Designing a minibinder against lumazine synthase

The target is 6,7-dimethyl-8-ribityllumazine synthase from Pseudomonadota.

Target sequence: MDQFQNNNTPHFAPRIAFIQARWHAEIVDQCRIGFEGELKSQGITAGRFDVYDVPGSFDIPLLAKKLAETGQYDAIVATGLVVDGGIYRHDFVAGTVVNALLTAQMETGVPMLSAVLTPHHFQETTQHIDFFTKHFLIKGQEAARACLQIIRTFQQVAELSAA

Starting binder sequence: SEEKIERLIEIYEEAFRENGLEEFREEMEEAIEKAREEWREHGGSLEPAAYILLYMLIKLTNLRLQR

Predicted starting complex, target first:
Amino acid sequence: MDQFQNNNTPHFAPRIAFIQARWHAEIVDQCRIGFEGELKSQGITAGRFDVYDVPGSFDIPLLAKKLAETGQYDAIVATGLVVDGGIYRHDFVAGTVVNALLTAQMETGVPMLSAVLTPHHFQETTQHIDFFTKHFLIKGQEAARACLQIIRTFQQVAELSAA
Amino acid sequence: SEEKIERLIEIYEEAFRENGLEEFREEMEEAIEKAREEWREHGGSLEPAAYILLYMLIKLTNLRLQR
């Protein structure tokens, strides 16, 4: 990594907790892979990237809040795939998770990003699995770019407020 | 300090742009107006304004990530 040349450039050392739901893990794992790949492509060599597994997407908000309360993370990122298995609409379920994360971030002051996707027409066909596998990889890359920018924005605001 | 609130707004406008949130331009502009209002109402403190802008940045980023 060449960003730290002898010119006293500040280190960027993001501390990230990454929560991944295990339902449809073969698809959801691509989000983590894309996220990690984007960190590498941006040359991120310092900080921490801790991965946490939860059974399903409804398990995300409580863990995210507890992780934020440790004070060890600059951002929490969560991913999962929610499909309609019966009575409840899957978009309602994803909305509930996102709202709970928004509440937890405002309570803790730690930004929380959600790549919890709820496709309207998911079927366990080869075509859908291939599509969502590729889609989750891209979402992981997008979430990493957003996560890093948001951490940098927090640092800029903290520096302005301290000045 | 009027210079600090303008700089804060510039930081968030850049963040909105870099996160590709142009489809939410109206929401961004409303948040900026509310942030200026909170800044005035709290004696020029930056913290209430920053809180509103951060909230909206994260909310809109999450909406974009779901698409």

All structures and outcomes here are computed rather than measured, so every effect on binding is a prediction.

The first trial makes the binder mutation K4D. In helix 1, K4 rests against the target's L160 and hydrogen bonds to the backbone of its A163. What happens when a short acid replaces this long base?

Result: The design scores below the baseline, which is the starting design. D4 only grazes L160 and loses the hydrogen bond, probably because aspartate lacks lysine's reach and its donor group.

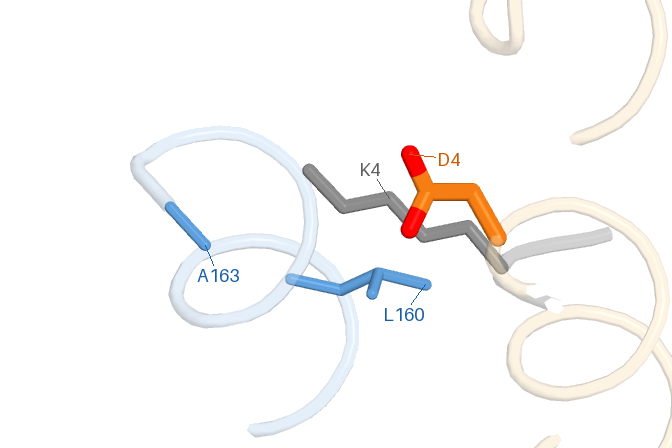
Close-up of K4D near target L160 and A163, with the old side chain gray, the new one orange and target residues blue. Dashes in these pictures mark polar contacts in a single prediction; the discussion ignores those that don't recur across predictions.

In binder helix 3, L46 touches the target's L160, while I58 meets its Q105, P111 and I150. How does L46H/I58H fare?

Result: It scores far below the baseline. Both histidines keep the old contacts and add hydrogen bonds, H46 to target S161 and H58 to Q105, and H58 also reaches F154. The new bonds may not repay the cost of placing polar rings against largely hydrophobic surface.

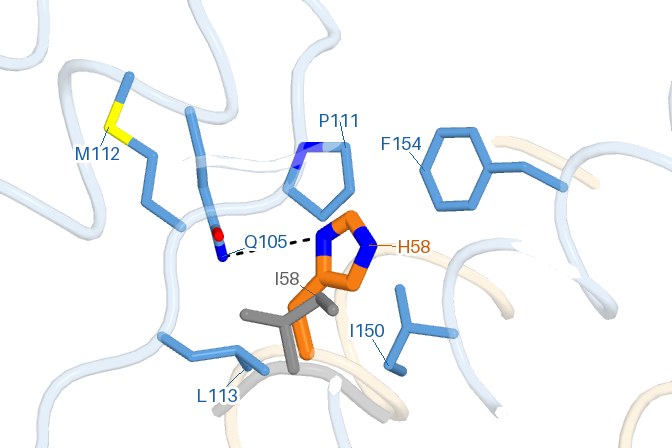
I58H with target Q105, P111, M112, L113, I150 and F154.

The binder's A15 lies against target T153, and its T61 against I150. What comes of enlarging both with A15H/T61L?

Result: The score falls far below the baseline. H15 hydrogen bonds to T153 and L61 adds target A146, but binder L8 loses L160, and binder E18 and N19 stop packing on Q149. The added bulk may lever helix 1 away, though either mutation could be responsible.

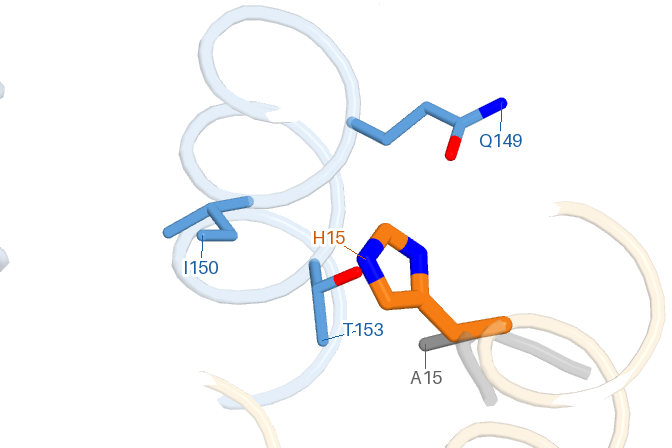
A15H with target Q149, I150 and T153.

R7Y/N19L changes two helix 1 residues: R7, which leans on target L160, and N19, which touches Q149. What do less polar side chains do here?

Result: The pair scores about level with the baseline and is not kept. Y7 holds L160, and L19 adds target A146 to Q149. Either both mutations matter little here or their effects cancel.

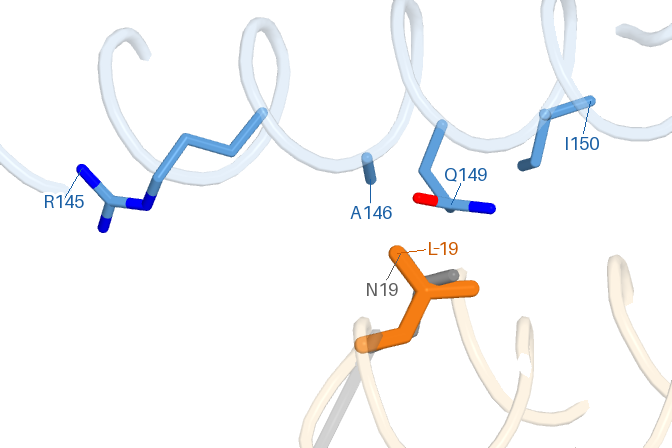
N19L with target R145, A146, Q149 and I150.

Binder E18 packs against and hydrogen bonds to target Q149, and binder L57 touches I150. How does E18D/L57W, shrinking one and enlarging the other, compare?

Result: This design lands far below the baseline. D18 hardly reaches Q149. W57 spreads over Q149, I150 and T153, while binder A15 and N19 lose their contacts. The short acid probably cannot span the gap, and the large ring may crowd out helix 1.

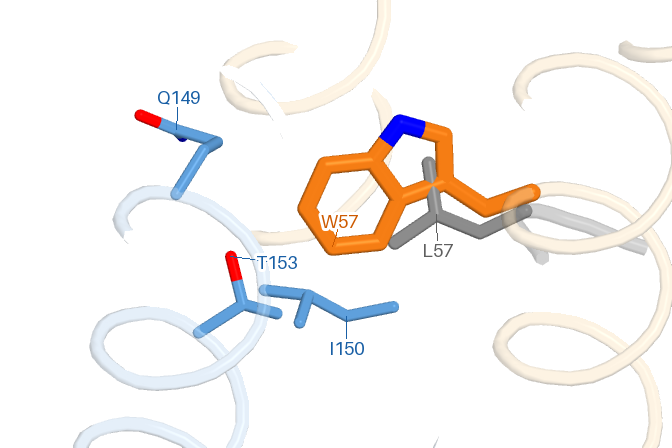
L57W with target Q149, I150 and T153.

N19H/I58L puts a ring on the binder residue beside target Q149, and moves the side-chain branch of the one facing Q105, P111 and I150. Where does it score?

Result: Below the baseline. L58 keeps the same partners and H19 gains A146 and I150, but binder A15 loses T153. A small shift in helix packing may outweigh the added contacts.

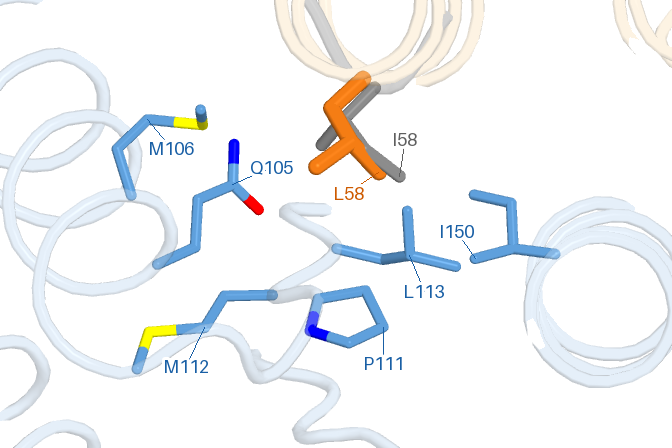
I58L with target Q105, M106, P111, M112, L113 and I150.

The binder's Y51, in helix 3, rests on target M106. What does the larger ring of Y51W do?

Result: The score is essentially unchanged, and the baseline stays. W51 keeps M106 and reaches target G109, suggesting that there is room here but little reward for filling it.

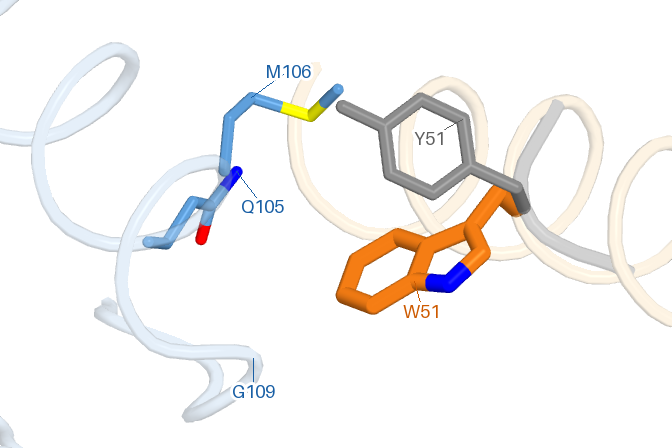
Y51W with target Q105, M106 and G109.

The next trial is R7H/A15L, at the binder residues touching target L160 and T153 respectively. How does it turn out?

Result: It scores far below the baseline. H7 keeps L160 and L15 reaches Q149 as well as T153, but binder E18 and N19 no longer pack on Q149, and I58 loses I150. As with A15H, a larger residue 15 accompanies disrupted packing nearby, which suggests limited space, although neither mutation is tested alone.

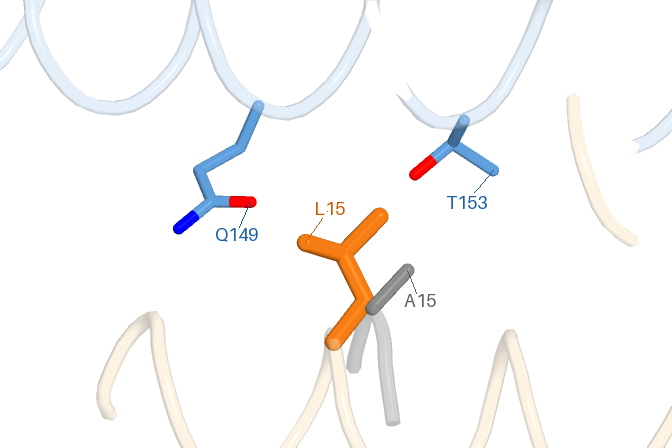
A15L with target Q149 and T153.

Binder L46 contacts target L160, and binder L54 contacts F154. What follows from L46F/L54I, which keeps both hydrophobic?

Result: The design roughly ties the baseline and is set aside. F46 extends to target V157 and S161, and I54 stays on F154. Binder I11 gains L160 as L8 loses it, so the packing seems rearranged more than improved.

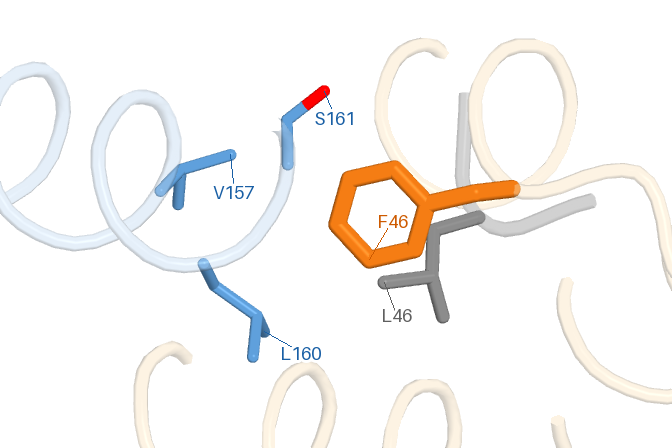
L46F with target V157, L160 and S161.

Binder L57 sits on target I150. N62, further along helix 3, packs on the target's L113 and hydrogen bonds to the backbone of M112 and S114, all in one strand. What is the effect of L57H/N62Q?

Result: The score drops far below the baseline. Q62 keeps the S114 bond and touches V98, but gives up M112 and L113. H57 adds T153, which binder A15 loses. Glutamine may be too long to pair with the strand as asparagine does, and the ring at 57 may contribute too.

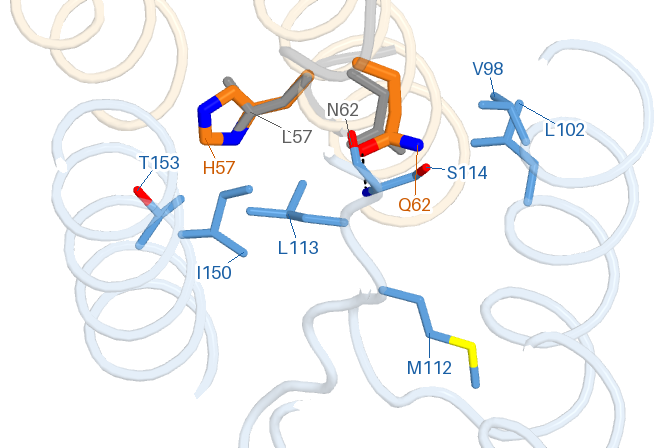
N62Q and L57H with target V98, L102, M112, L113, S114, I150 and T153.

In helix 1, binder I11 packs against target Q156. How does the single mutation I11K score?

Result: Far below the baseline. K11 still touches Q156, but binder K4 and L8 stop packing on L160, and A15 leaves T153. The branched hydrophobic side chain probably helps seat the whole helix in a way that flexible, charged lysine cannot.

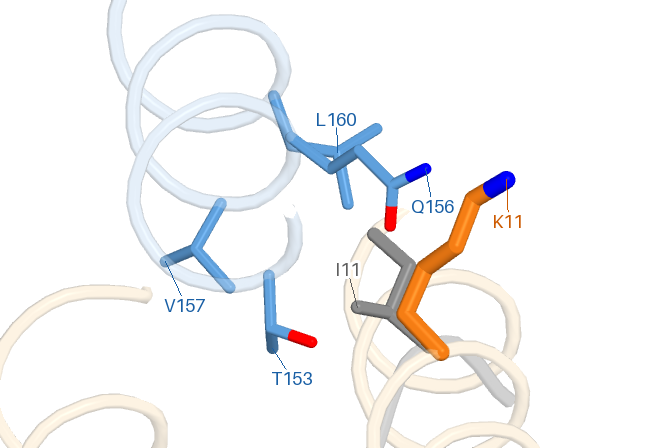
I11K with target T153, Q156, V157 and L160.

Near the binder's C-terminus, L65 packs on target E142 and A143 and makes a backbone hydrogen bond with K139. N19 touches target Q149. What happens when both grow in N19R/L65Y?

Result: The variant scores far below the baseline, and its position on the target cannot be modelled with confidence. One or both side chains may be too large, but there are no reliable contacts to check this against.

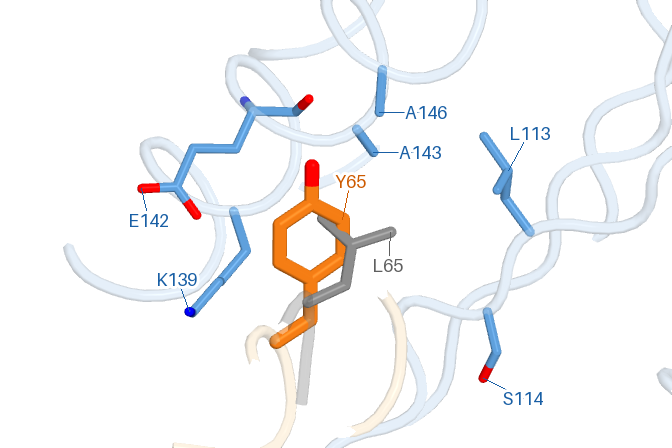
L65Y with target L113, S114, K139, E142, A143 and A146.

L54K places a charge in the middle of binder helix 3, where leucine touches target F154. What does that do?

Result: It scores above the baseline and takes its place. K54 still packs on F154, and binder N19 gains A146. Lysine's hydrocarbon stem may cover the ring while its charged tip stays solvated, though the contacts do not clearly explain the gain.

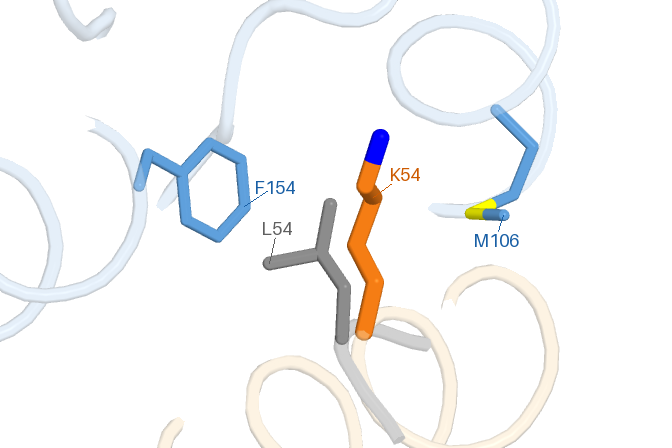
L54K with target M106 and F154.

Binder K4 meets target L160 and the A163 backbone, and binder L8 packs on V157 and L160. How does K4F/L8I compare with the new baseline?

Result: It scores below it. F4 and I8 only brush L160, the A163 bond is gone, and binder L46 loses L160 too. Side-chain reach and shape appear to matter more here than hydrophobicity alone.

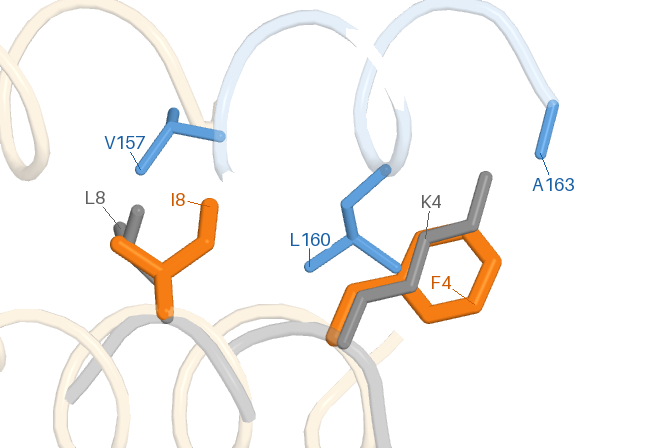
K4F and L8I with target V157, L160 and A163.

In the current baseline, binder I58 touches target Q105, L113 and I150. What about I58T, which is still branched but smaller and polar?

Result: There is no clear change in score, so it is not adopted. T58 hydrogen bonds to Q105 and keeps I150 but loses L113, while binder N19 loses A146. The new bond may just offset the lost packing.

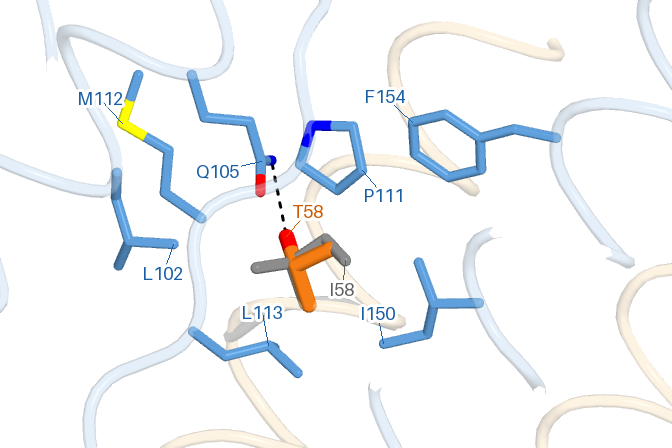
I58T with target L102, Q105, P111, M112, L113, I150 and F154.

N19L/I58T combines that threonine, again replacing the isoleucine on target Q105, L113 and I150, with leucine at binder N19, which touches A146 and Q149. How do they fare together?

Result: The pair scores above the baseline and is carried forward. T58 again bonds to Q105, and L19 holds both A146 and Q149, plausibly suiting alanine's methyl group better than an amide does. Since I58T alone changes little, N19L appears to supply the gain, at least alongside K54 and T58.

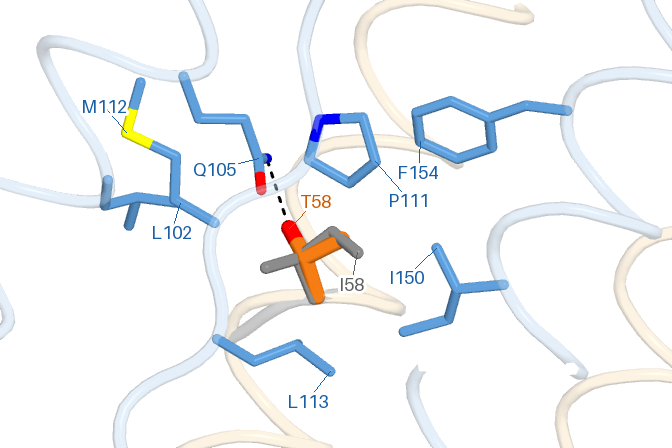
I58T, in the double mutant, with target L102, Q105, P111, M112, L113, I150 and F154.

Binder Y12 packs on target T153 and V157, and binder Y51 on M106. What comes of replacing both tyrosines with Y12F/Y51K?

Result: This design scores above the baseline and replaces it. Both residues keep their partners. Binder K54 trades M106 for V157 and a backbone hydrogen bond with Q105, and T58 trades I150 for L102. Removing a hydroxyl may suit the surface at V157, or lysine may let helix 3 settle differently, so the credit cannot be divided.

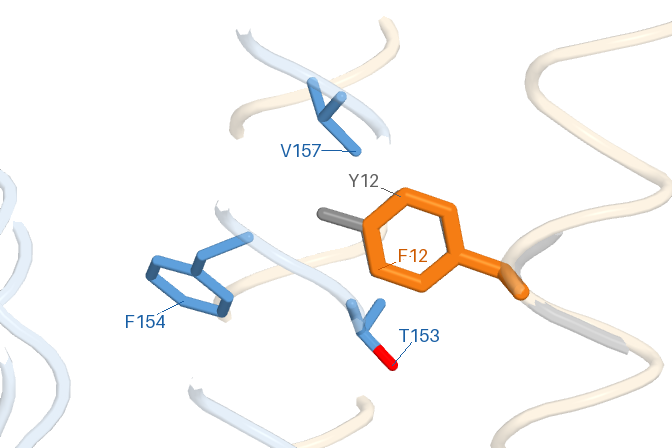
Y12F with target T153, F154 and V157.

L19A/K54L shortens binder L19, which covers target A146 and Q149, and restores leucine at K54, which meets Q105, F154 and V157. Where does this land?

Result: It comes in below the baseline. A19 scarcely reaches Q149, and L54 keeps F154 and V157 but loses the Q105 bond. This fits the earlier gains with L19 and K54, though their shares of the loss are unknown.

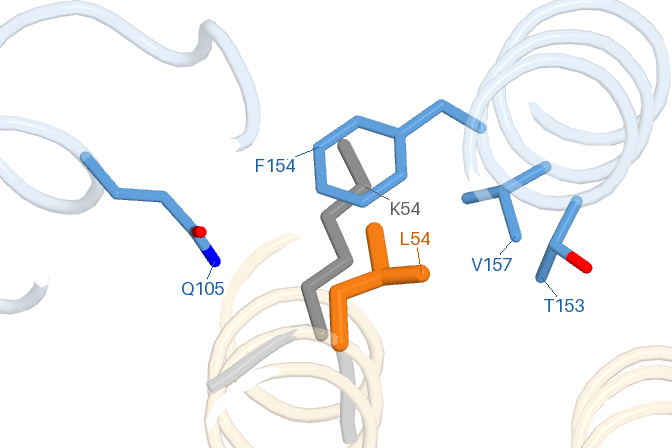
K54L with target Q105, T153, F154 and V157.

Binder I11 packs on target Q156, and binder L65 lies on E142 and A143 with a backbone bond to K139. How does the more polar I11Q/L65K perform?

Result: It scores far below the baseline. Q11 still touches Q156, but K65 finds no stable contact, despite the opposite charge on E142, and binder K54 loses its Q105 bond. Together with I11K, this suggests that hydrophobic packing at these sites is hard to replace, although position 65 is never changed alone.

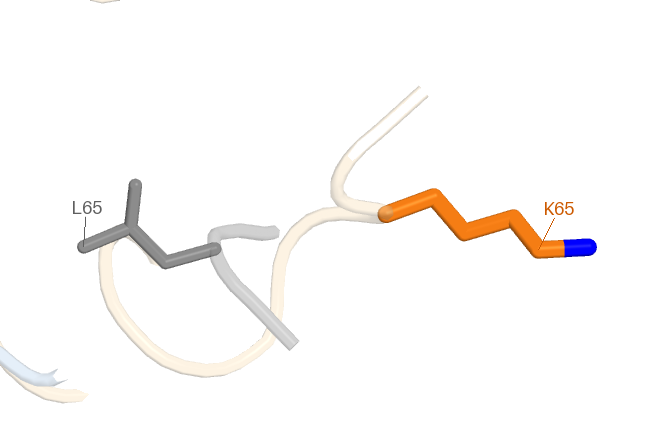
L65K, with the old binder overlaid on the new pose and no target residue near enough to draw.

The best design overall carries Y12F/N19L/Y51K/L54K/I58T. It scores far above the starting design, and its interface is predicted with confidence.

Final binder sequence: SEEKIERLIEIFEEAFRELGLEEFREEMEEAIEKAREEWREHGGSLEPAAKILKYMLTKLTNLRLQR

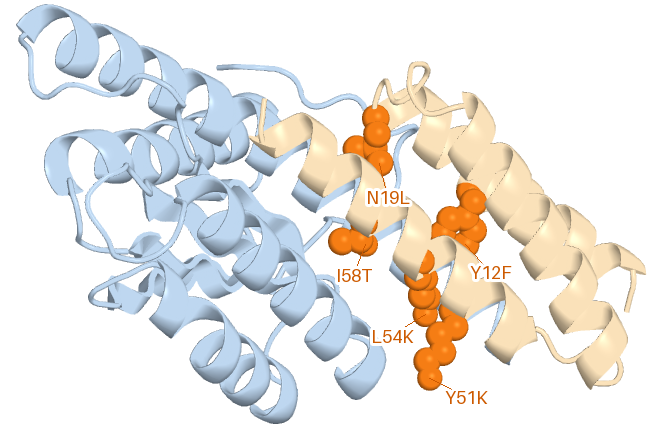
The whole final complex, with the target pale blue, the binder pale orange and side chains that differ from the start as orange spheres.

For this target, the predictions favor a binder helix 1 that lies closely along the target helix from A146 to L160. That means a long K4 reaching the target's A163 backbone, hydrophobic L8, I11 and F12 against its T153 to L160 stretch, a small A15, and E18 and L19 at its Q149.

On binder helix 3, they favor lysine at 54 beside target F154, threonine or isoleucine at 58 beside Q105, asparagine at 62 against the M112 to S114 strand, and leucine at 65 on E142 and A143. Binder positions 46 and 51 appear more tolerant.

They disfavor lysine at 11 and aspartate at 4. On the weaker evidence of paired mutations, they also disfavor bulk at 15, rings at 57, histidine at 58, a longer amide at 62 and replacing L65. Extra contacts at one residue often come with a lower score, especially when its neighbors lose their own.